# A minibinder against a helix and a strand edge

An arginine projects from a helix of the target, a putative restriction endonuclease domain-containing protein, offering both a charged tip and a long stem to pack against. Nearby lie several leucines and an exposed strand edge.

Target sequence: MAVMQQELTLGEAADRLARALPGHRVEILQGRLVVTPPPDGSHALSLSWLVVEFHGAGAREAGARYVQGVGLWLPTLPQDFAIPDFSVVDEDFRDAHVTKNYYAPNVFRMVVEVTSSNWSDDLGPKVECYAQAGVPVYLIADRKHDEVLLYTDPADGKYPDPHRYKRGQSVPVPESVGVSLELSVDTLLDGDD

Starting minibinder: MIEVEEFEDKKIIIQLYRFPKSGAHEALDKIIEYIIKWLGDKKFTIDLIDYGDLAYFEVEAEK

A model of the two together, with the target as the first chain:
């Protein structure tokens, strides 16, 4: 009879790291543990502003919810998951529970990352991961390079080149999200309203 | 064996070598001690590298 070994999984390692480093976000991207410290107050204000904008646009009436810090189960490698800063999800997204606080990617209409110390992940592996997961809309408020990137229409596990938006412009939320809304680039980047 | 290497303005690498997979939980405890000591509030990545019966952790952070 084979004896089951007490091997450490990446998922267990992620749980241990999250407990050992309170306030840090732990993700598994393409088989690699990525541990990010808490971001600053401007980052938090941008996320709070997004809640207000989607609420005011009637996202709840459109069958959506808008959440922060909900895990997105990734199809890239067996234990991969991300935790988008902000997500617009189907109202019944909890029916798509996979494990822990992570949900199947098909209930995510849109994910938003506001860059912090992890900007290279948002611009690199996360673009690949969200495209392979089929996330219809991926928005990056890129504070490192002072612009907003909008990825849409993933096909064959890839996004086409993103639309880029500069200060003074607004980003139209794609119709697939279910709301009519334009998001100020300045507010996304600064957190001020 | 734990090694810590600092490159001037680029990155910090912490490696814990050649532990048996049955000891991986204890190895994780050990590498976490070094992460806390050396990395503070930095963003970092961890790879767990499998060599059959042995493994190692490699931790990388940018300065």
């Amino acid at each position: 009879m084979a004896v089951m070994q007490q091997e450490l999984t990446l998922g267990e390692a992620a749980d241990r790291l999250a407990r050992a480093l309170p306030g840090h976000r732990v993700e598994i991207l393409q088989g690699r543990l990525v541990v990010t410290p808490p971001p600053d107050g401007s980052h938090a204000l941008s996320l709070s502003w997004l809640v207000v904008e989607f609420h005011g646009a009637g996202a709840r009436e459109a069958g959506a919810r808008y959440v922060q810090g909900v895990g997105l189960w990734l199809p890239t490698l067996p234990q991969d998951f991300a935790i988008p800063d902000f997500s617009v999800v189907d109202e019944d997204f909890r029916d798509a529970h996979v494990t822990k606080n992570y949900y199947a990617p098909n209930v995510f209409r849109m994910v938003v990352e506001v860059t912090s110390s992890n900007w290279s992940d948002d611009l690199g592996p996360k673009v690949e991961c969200y495209a392979q997961a089929g996330v219809p809309v991926y928005l990056i408020a890129d504070r490192k390079h002072d612009e907003v990137l909008l990825y849409t229409d993933p096909a064959d596990g890839k996004y086409p080149d993103p639309h880029r938006y500069k200060r003074g412009q607004s980003v139209p939320v794609p119709e697939s999200v279910g709301v009519s809304l334009e998001l100020s680039v300045d507010t996304l980047l600064d957190g001020d309203d | 064996m734990i090694e810590v290497e600092e490159f001037e303005d680029k990155k910090i690498i912490i490696q814990l070598y050649r532990f048996p997979k049955s000891g991986a939980h204890e190895a994780l405890d050990k590498i976490i001690e070094y992460i806390i000591k050396w990395l503070g509030d930095k963003k970092f990545t961890i790879d767990l590298i499998d060599y059959g019966d042995l493994a190692y952790f490699e931790v990388e952070a940018e300065k």

The binder's helix covers target Leu8, Ala13, Leu17, Ala20 and Leu21, and its Asp29 forms a salt bridge with that arginine, Arg16. Its third strand makes backbone hydrogen bonds with target Leu33 and Val35.

All structures and outcomes here are predictions, with no affinity measurements behind them. Each mutant is built from and compared with the reference, the best design so far.

## The helix and the following loop

What do p.His25Leu in the helix and p.Asp41Phe and p.Lys43Asn in the loop do?

Result: Predicted affinity decreases sharply, and no reliable pose emerges. The mutant may miss the hydrogen bond from His25 to target Arg16, or the salt bridge from Lys43 to target Asp121.

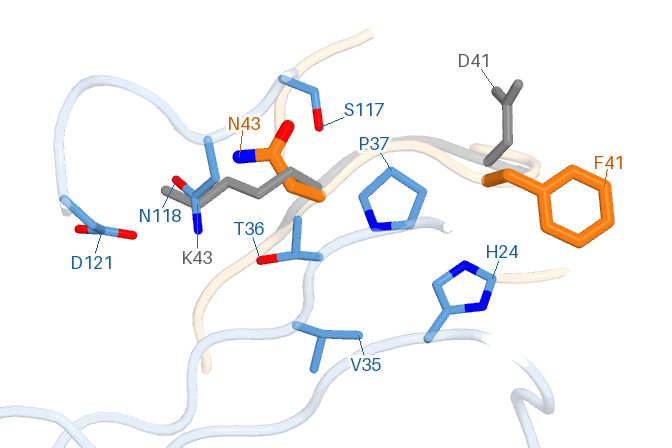
Substitutions p.Lys43Asn and p.Asp41Phe, with old side chains gray, new ones orange, and target residues including Pro37 and Asp121 blue. Here and below, any dashes link polar atoms that lie close in one sampled model; the text counts only contacts that most of the models share.

How does a mutant with p.Ser22Glu, p.Leu28Tyr and p.Gly40Asn fare?

Result: It is predicted to bind worse. Tyr28 adds hydrogen bonds to the target backbone at Glu7 and Thr9, but binder His25 loses target Leu8 and binder Ile46 loses target Leu17. The larger ring may disturb neighboring packing.

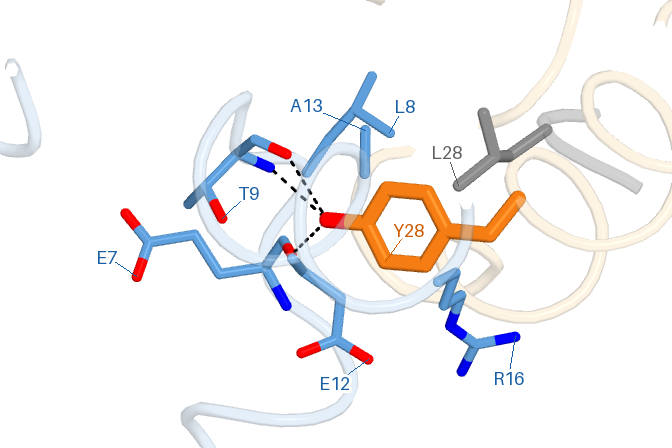
Substitution p.Leu28Tyr near target Glu7, Leu8, Thr9 and Arg16.

## Where helix and strand meet the target's leucines

What follows from p.Leu28Val, p.Asp29Pro and p.Ile46Phe?

Result: The modelled interface deteriorates severely, leaving the pose uncertain. Proline cannot keep the salt bridge to target Arg16 and may distort the helix, while phenylalanine on the strand may crowd target Leu17 and Leu33.

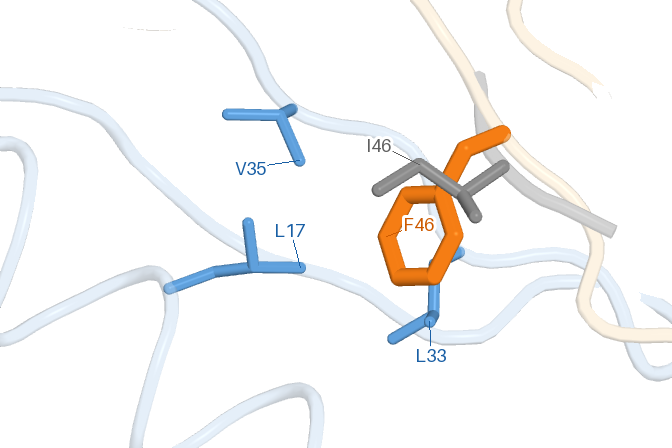
Substitution p.Ile46Phe beside target Leu17, Leu33 and Val35.

What about p.Phe44Val and p.Leu48Tyr, both in the third strand?

Result: Predicted affinity increases, and this mutant becomes the reference. Val44 gives up packing against target Leu21 and Val35 but keeps the backbone bond, while Tyr48 only grazes target Leu8 and Leu10. Binder Ile35 now reaches target Leu21, and binder Lys21 pairs with target Glu7, suggesting that the binder settles differently.

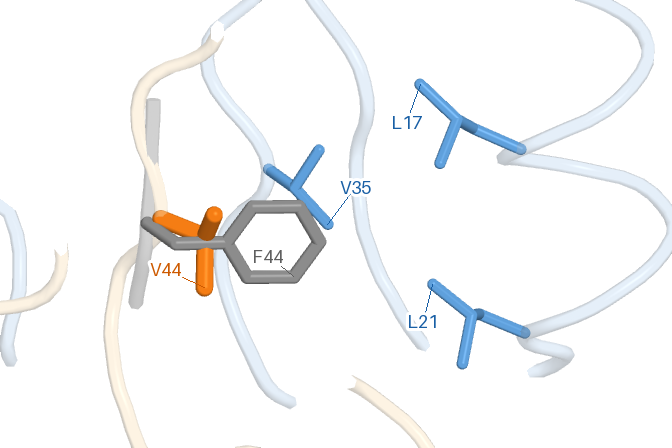
Substitution p.Phe44Val with target Leu17, Leu21 and Val35.

What happens with p.Leu28Gly, p.Asp29Gln and, in the fourth strand, p.Phe57Met?

Result: The set is computed to be strongly unfavorable, with no dependable pose. Glycine removes the side chain resting on target Leu8, Ala13 and Arg16, and glutamine removes the charge facing that arginine. Either loss could contribute.

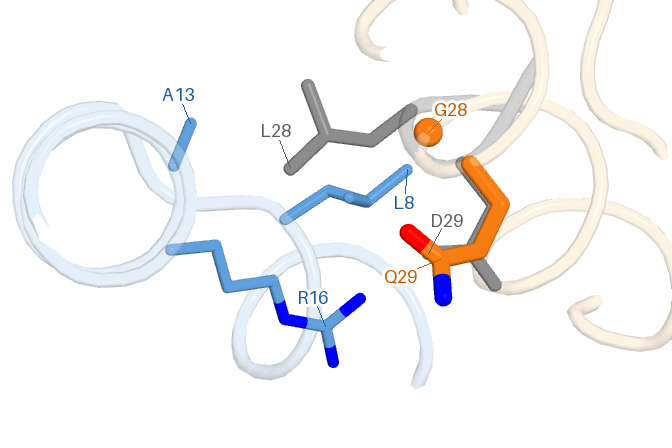
Substitutions p.Leu28Gly and p.Asp29Gln facing target Leu8, Ala13 and Arg16.

How do p.Lys21Ile, in the loop before the helix, and p.Leu28Val compare?

Result: They are predicted to be deleterious. Ile21 cannot form the salt bridge to target Glu7. Val28 still touches target Arg16 but seems too short to reach target Leu8 and Ala13.

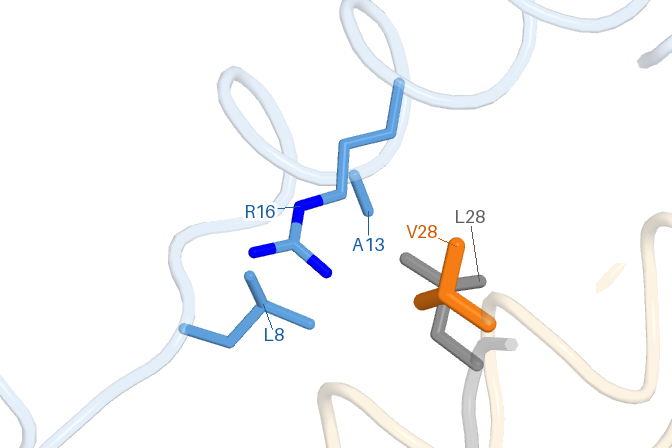
Substitution p.Leu28Val near target Leu8, Ala13 and Arg16.

What is the effect of p.Ala24Leu in the helix with p.Ile46Val?

Result: Predicted affinity decreases. Binder Leu24 touches target Leu8, as alanine does. Val46 retains target Leu33 but loses target Leu17, so isoleucine's extra carbon may help span the target's strand and helix.

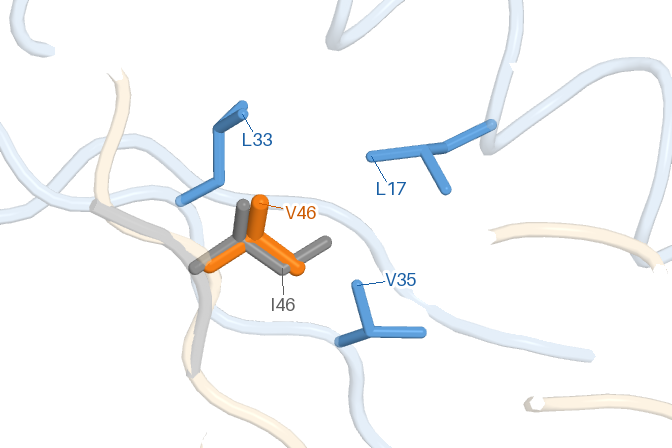
Substitution p.Ile46Val beside target Leu17, Leu33 and Val35.

What do p.Leu28Glu and p.Val44Ile bring?

Result: The modelled interface deteriorates. Ile44 adds packing against target Val35, but Glu28 leaves target Ala13 and Arg16 for target Glu7 and Leu8. Binder Ala24 and His25 lose that leucine and binder Lys21 loses its salt bridge, suggesting a displaced helix.

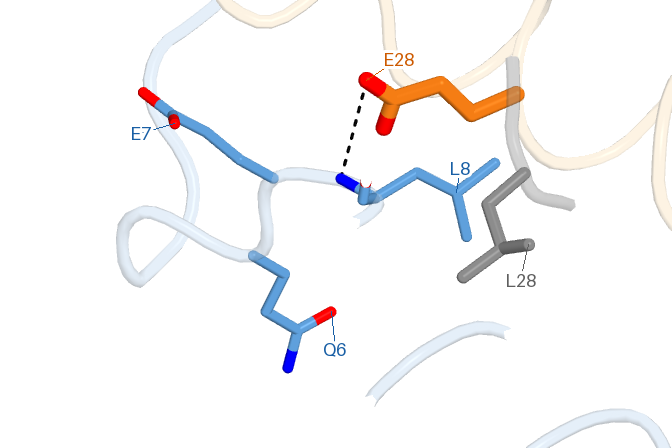
Substitution p.Leu28Glu with target Gln6, Glu7 and Leu8.

How does the strand respond to p.Ile46Trp and p.Tyr48Trp?

Result: The mutant is predicted to bind far worse and cannot be placed reliably. Tryptophan is probably too bulky where isoleucine meets target Leu17 and Leu33, although Trp48 may contribute too.

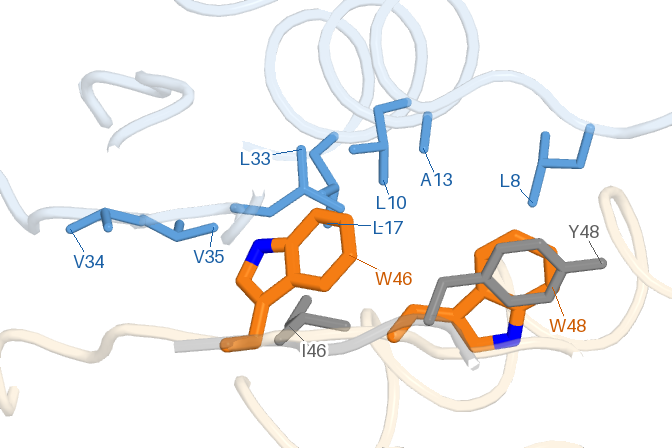
Substitutions p.Ile46Trp and p.Tyr48Trp near target Leu8, Leu10, Leu17 and Leu33.

## The helix face opposite target Arg16

What comes of p.Leu28His together with the strand substitutions p.Val44Ile and p.Asp50Gly?

Result: Predicted affinity decreases steeply, without a trustworthy pose. Gly50 removes a negative charge near target Glu7 but may loosen the strand, and polar histidine may suit the leucine's largely nonpolar surroundings poorly.

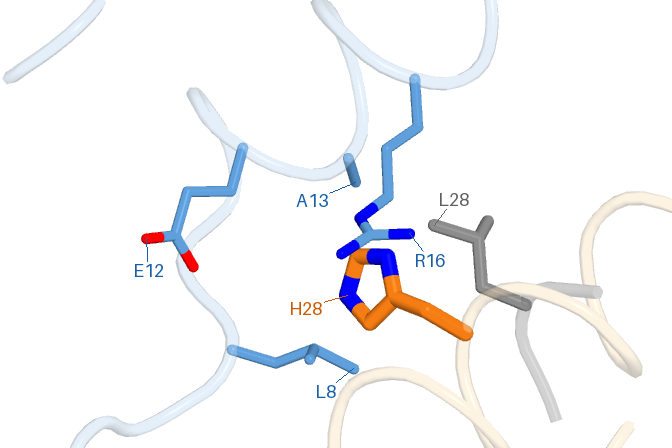
Substitution p.Leu28His facing target Leu8, Glu12, Ala13 and Arg16.

And p.Leu28Asp with p.Ile32Tyr, one helical turn apart?

Result: The pair is computed to be highly unfavorable. The binder adopts another pose, in which neither residue holds a steady contact. Burying a charge at position 28 is probably costly, and tyrosine may not fit isoleucine's place against target Arg16, Leu17 and Ala20.

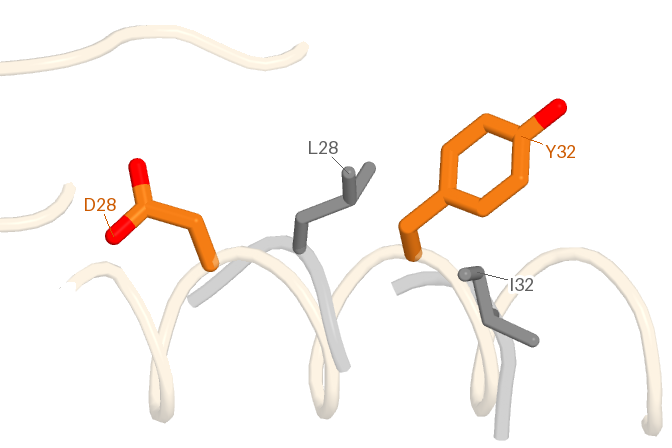
Substitutions p.Leu28Asp and p.Ile32Tyr on the binder.

What do p.Met1Gly at the amino terminus and p.His25Trp do?

Result: The modelled interface improves, and both are carried forward. Trp25 trades histidine's hydrogen bonds for packing across target Leu8, Glu12, Ala13 and Arg16, while binder Leu28 gains target Leu17. A broad ring plausibly suits this surface. Position 1 makes no lasting contact, but the two substitutions are not tested separately.

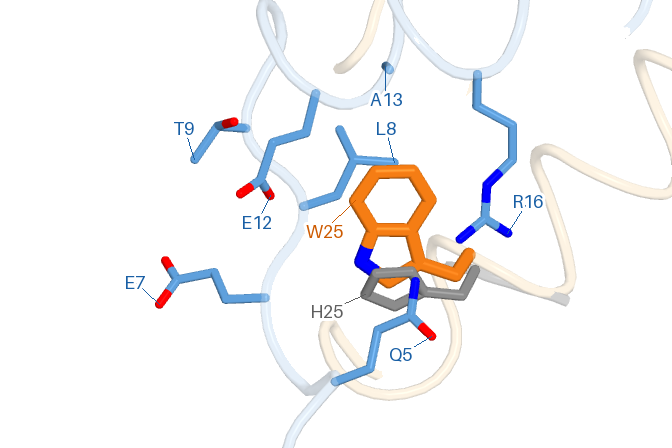
Substitution p.His25Trp with target Leu8, Glu12, Ala13 and Arg16.

## The connecting loop and its neighbors

How do the loop substitutions p.Asp41Gly and p.Lys43Val fare?

Result: They are predicted to be strongly deleterious, and no convincing pose appears. In the reference, Asp41 only brushes target Pro37, while Lys43 bonds to target Ser120 and Asp121. Valine cannot make those bonds, though that need not be the cause.

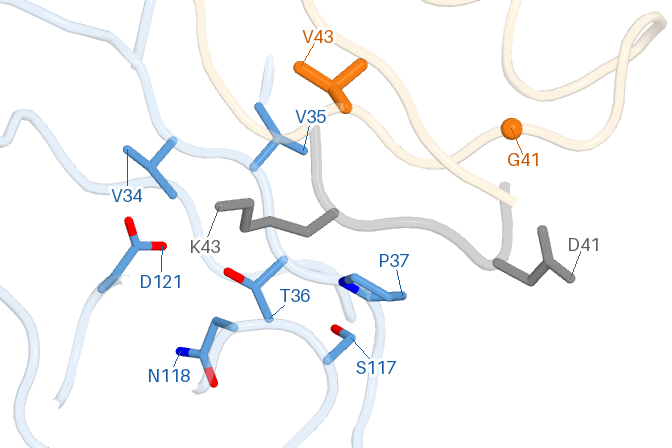
Substitutions p.Lys43Val and p.Asp41Gly near target Pro37, Ser117 and Asp121.

What if p.Asp41Gly and p.Lys43Val come with p.Lys11Asp, in another loop?

Result: This mutant is predicted to bind better and becomes the reference. Val43 rests against target Ser117 and Asn118, and the salt bridges to target Asp121 and Arg32 are gone, so neither appears essential. Only p.Lys11Asp separates this mutant from the previous one, yet position 11 has no stable contact with the target. The contacts do not explain the reversal.

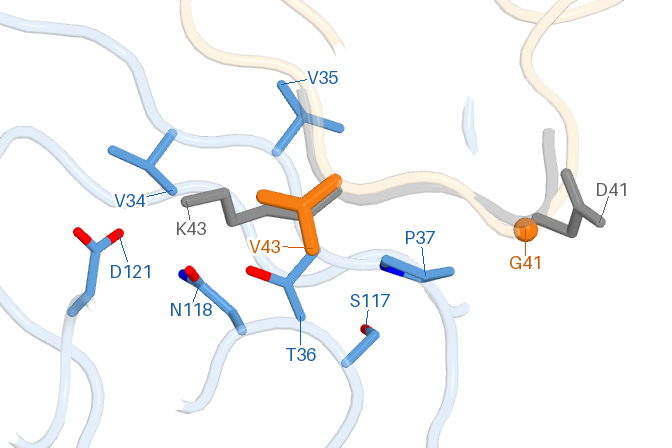
Substitutions p.Lys43Val and p.Asp41Gly beside target Pro37, Ser117 and Asn118.

What changes with p.Ile36Lys in the helix and p.Ala55Gly in the fourth strand?

Result: The pair is predicted to be neutral, so the reference stays. Lys36 still touches target Leu21, presumably through its hydrocarbon stem, and position 55 stays clear of the target.

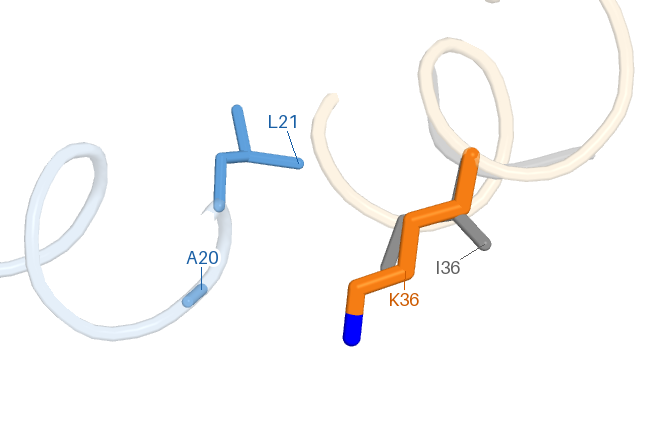
Substitution p.Ile36Lys with target Ala20 and Leu21.

What follows from p.Leu28Trp, p.Val43Ile and p.Ile46Asp?

Result: Predicted affinity decreases greatly, and the pose is unresolved. Aspartate would put a charge against target Leu17 and Leu33, and tryptophan may overfill the space that binder Leu28 occupies.

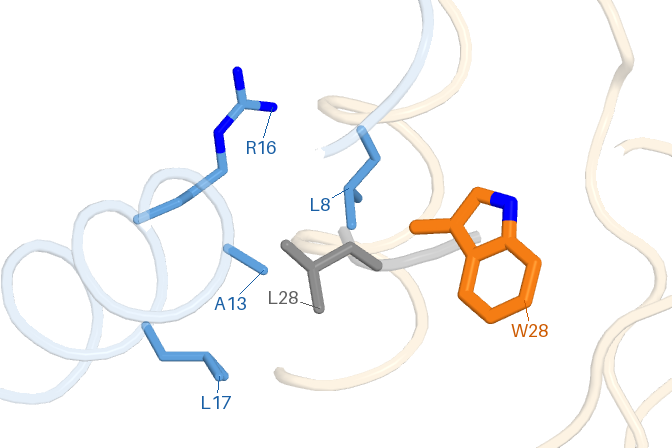
Substitution p.Leu28Trp facing target Leu8, Ala13, Arg16 and Leu17.

What about p.Thr45Ile in the third strand with p.Tyr51Glu in the next loop?

Result: The modelled interface deteriorates markedly. The pose shifts, Ile45 only skims target Arg32 where threonine packs against it, and binder Lys21 and Trp25 lose target Glu7 and Ala13, respectively. Position 51 has no steady contact before or after, and the cause of the shift is unclear.

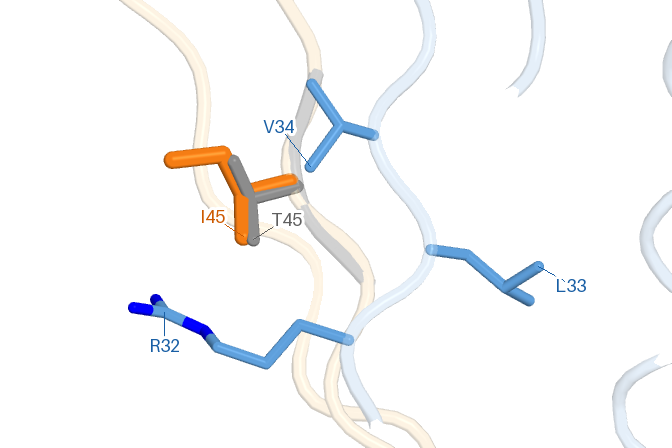
Substitution p.Thr45Ile near target Arg32, Leu33 and Val34.

## The whole interface

The best design carries p.Met1Gly, p.Lys11Asp, p.His25Trp, p.Asp41Gly, p.Lys43Val, p.Phe44Val and p.Leu48Tyr. It is predicted to bind far better than the start, with a confidently modelled interface.

Final sequence: GIEVEEFEDKDIIIQLYRFPKSGAWEALDKIIEYIIKWLGGKVVTIDYIDYGDLAYFEVEAEK

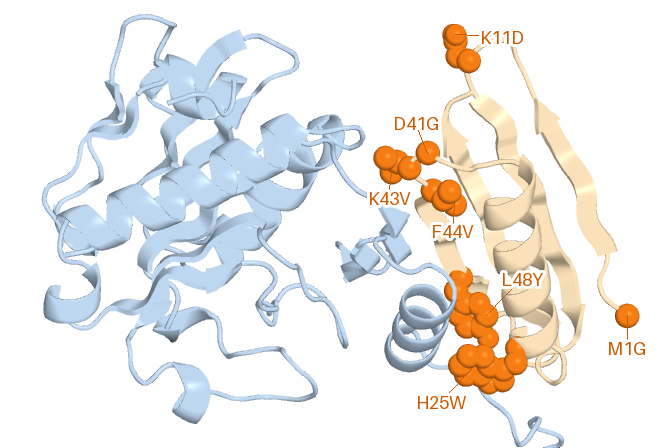
The final complex, with the target pale blue, the binder pale orange and side chains that differ from the start as orange spheres.

The predictions favor a hydrophobic helix face, with Trp25, Leu28 and Ile32 covering the target's Leu8, Ala13, Arg16 and Leu17. At its edges, binder Asp29 and Lys21 offer opposite charges to target Arg16 and Glu7. On the strand, they favor backbone pairing through Val44 and Ile46, with the isoleucine spanning target Leu17 and Leu33 and binder Thr45 resting on target Arg32.

Because substitutions come in groups, rules for single positions remain inferences. Still, every mutant that replaces binder Leu28 or Ile46 is predicted to bind worse. The predictions therefore favor keeping these medium-sized aliphatic side chains and avoiding shorter, aromatic or charged ones there.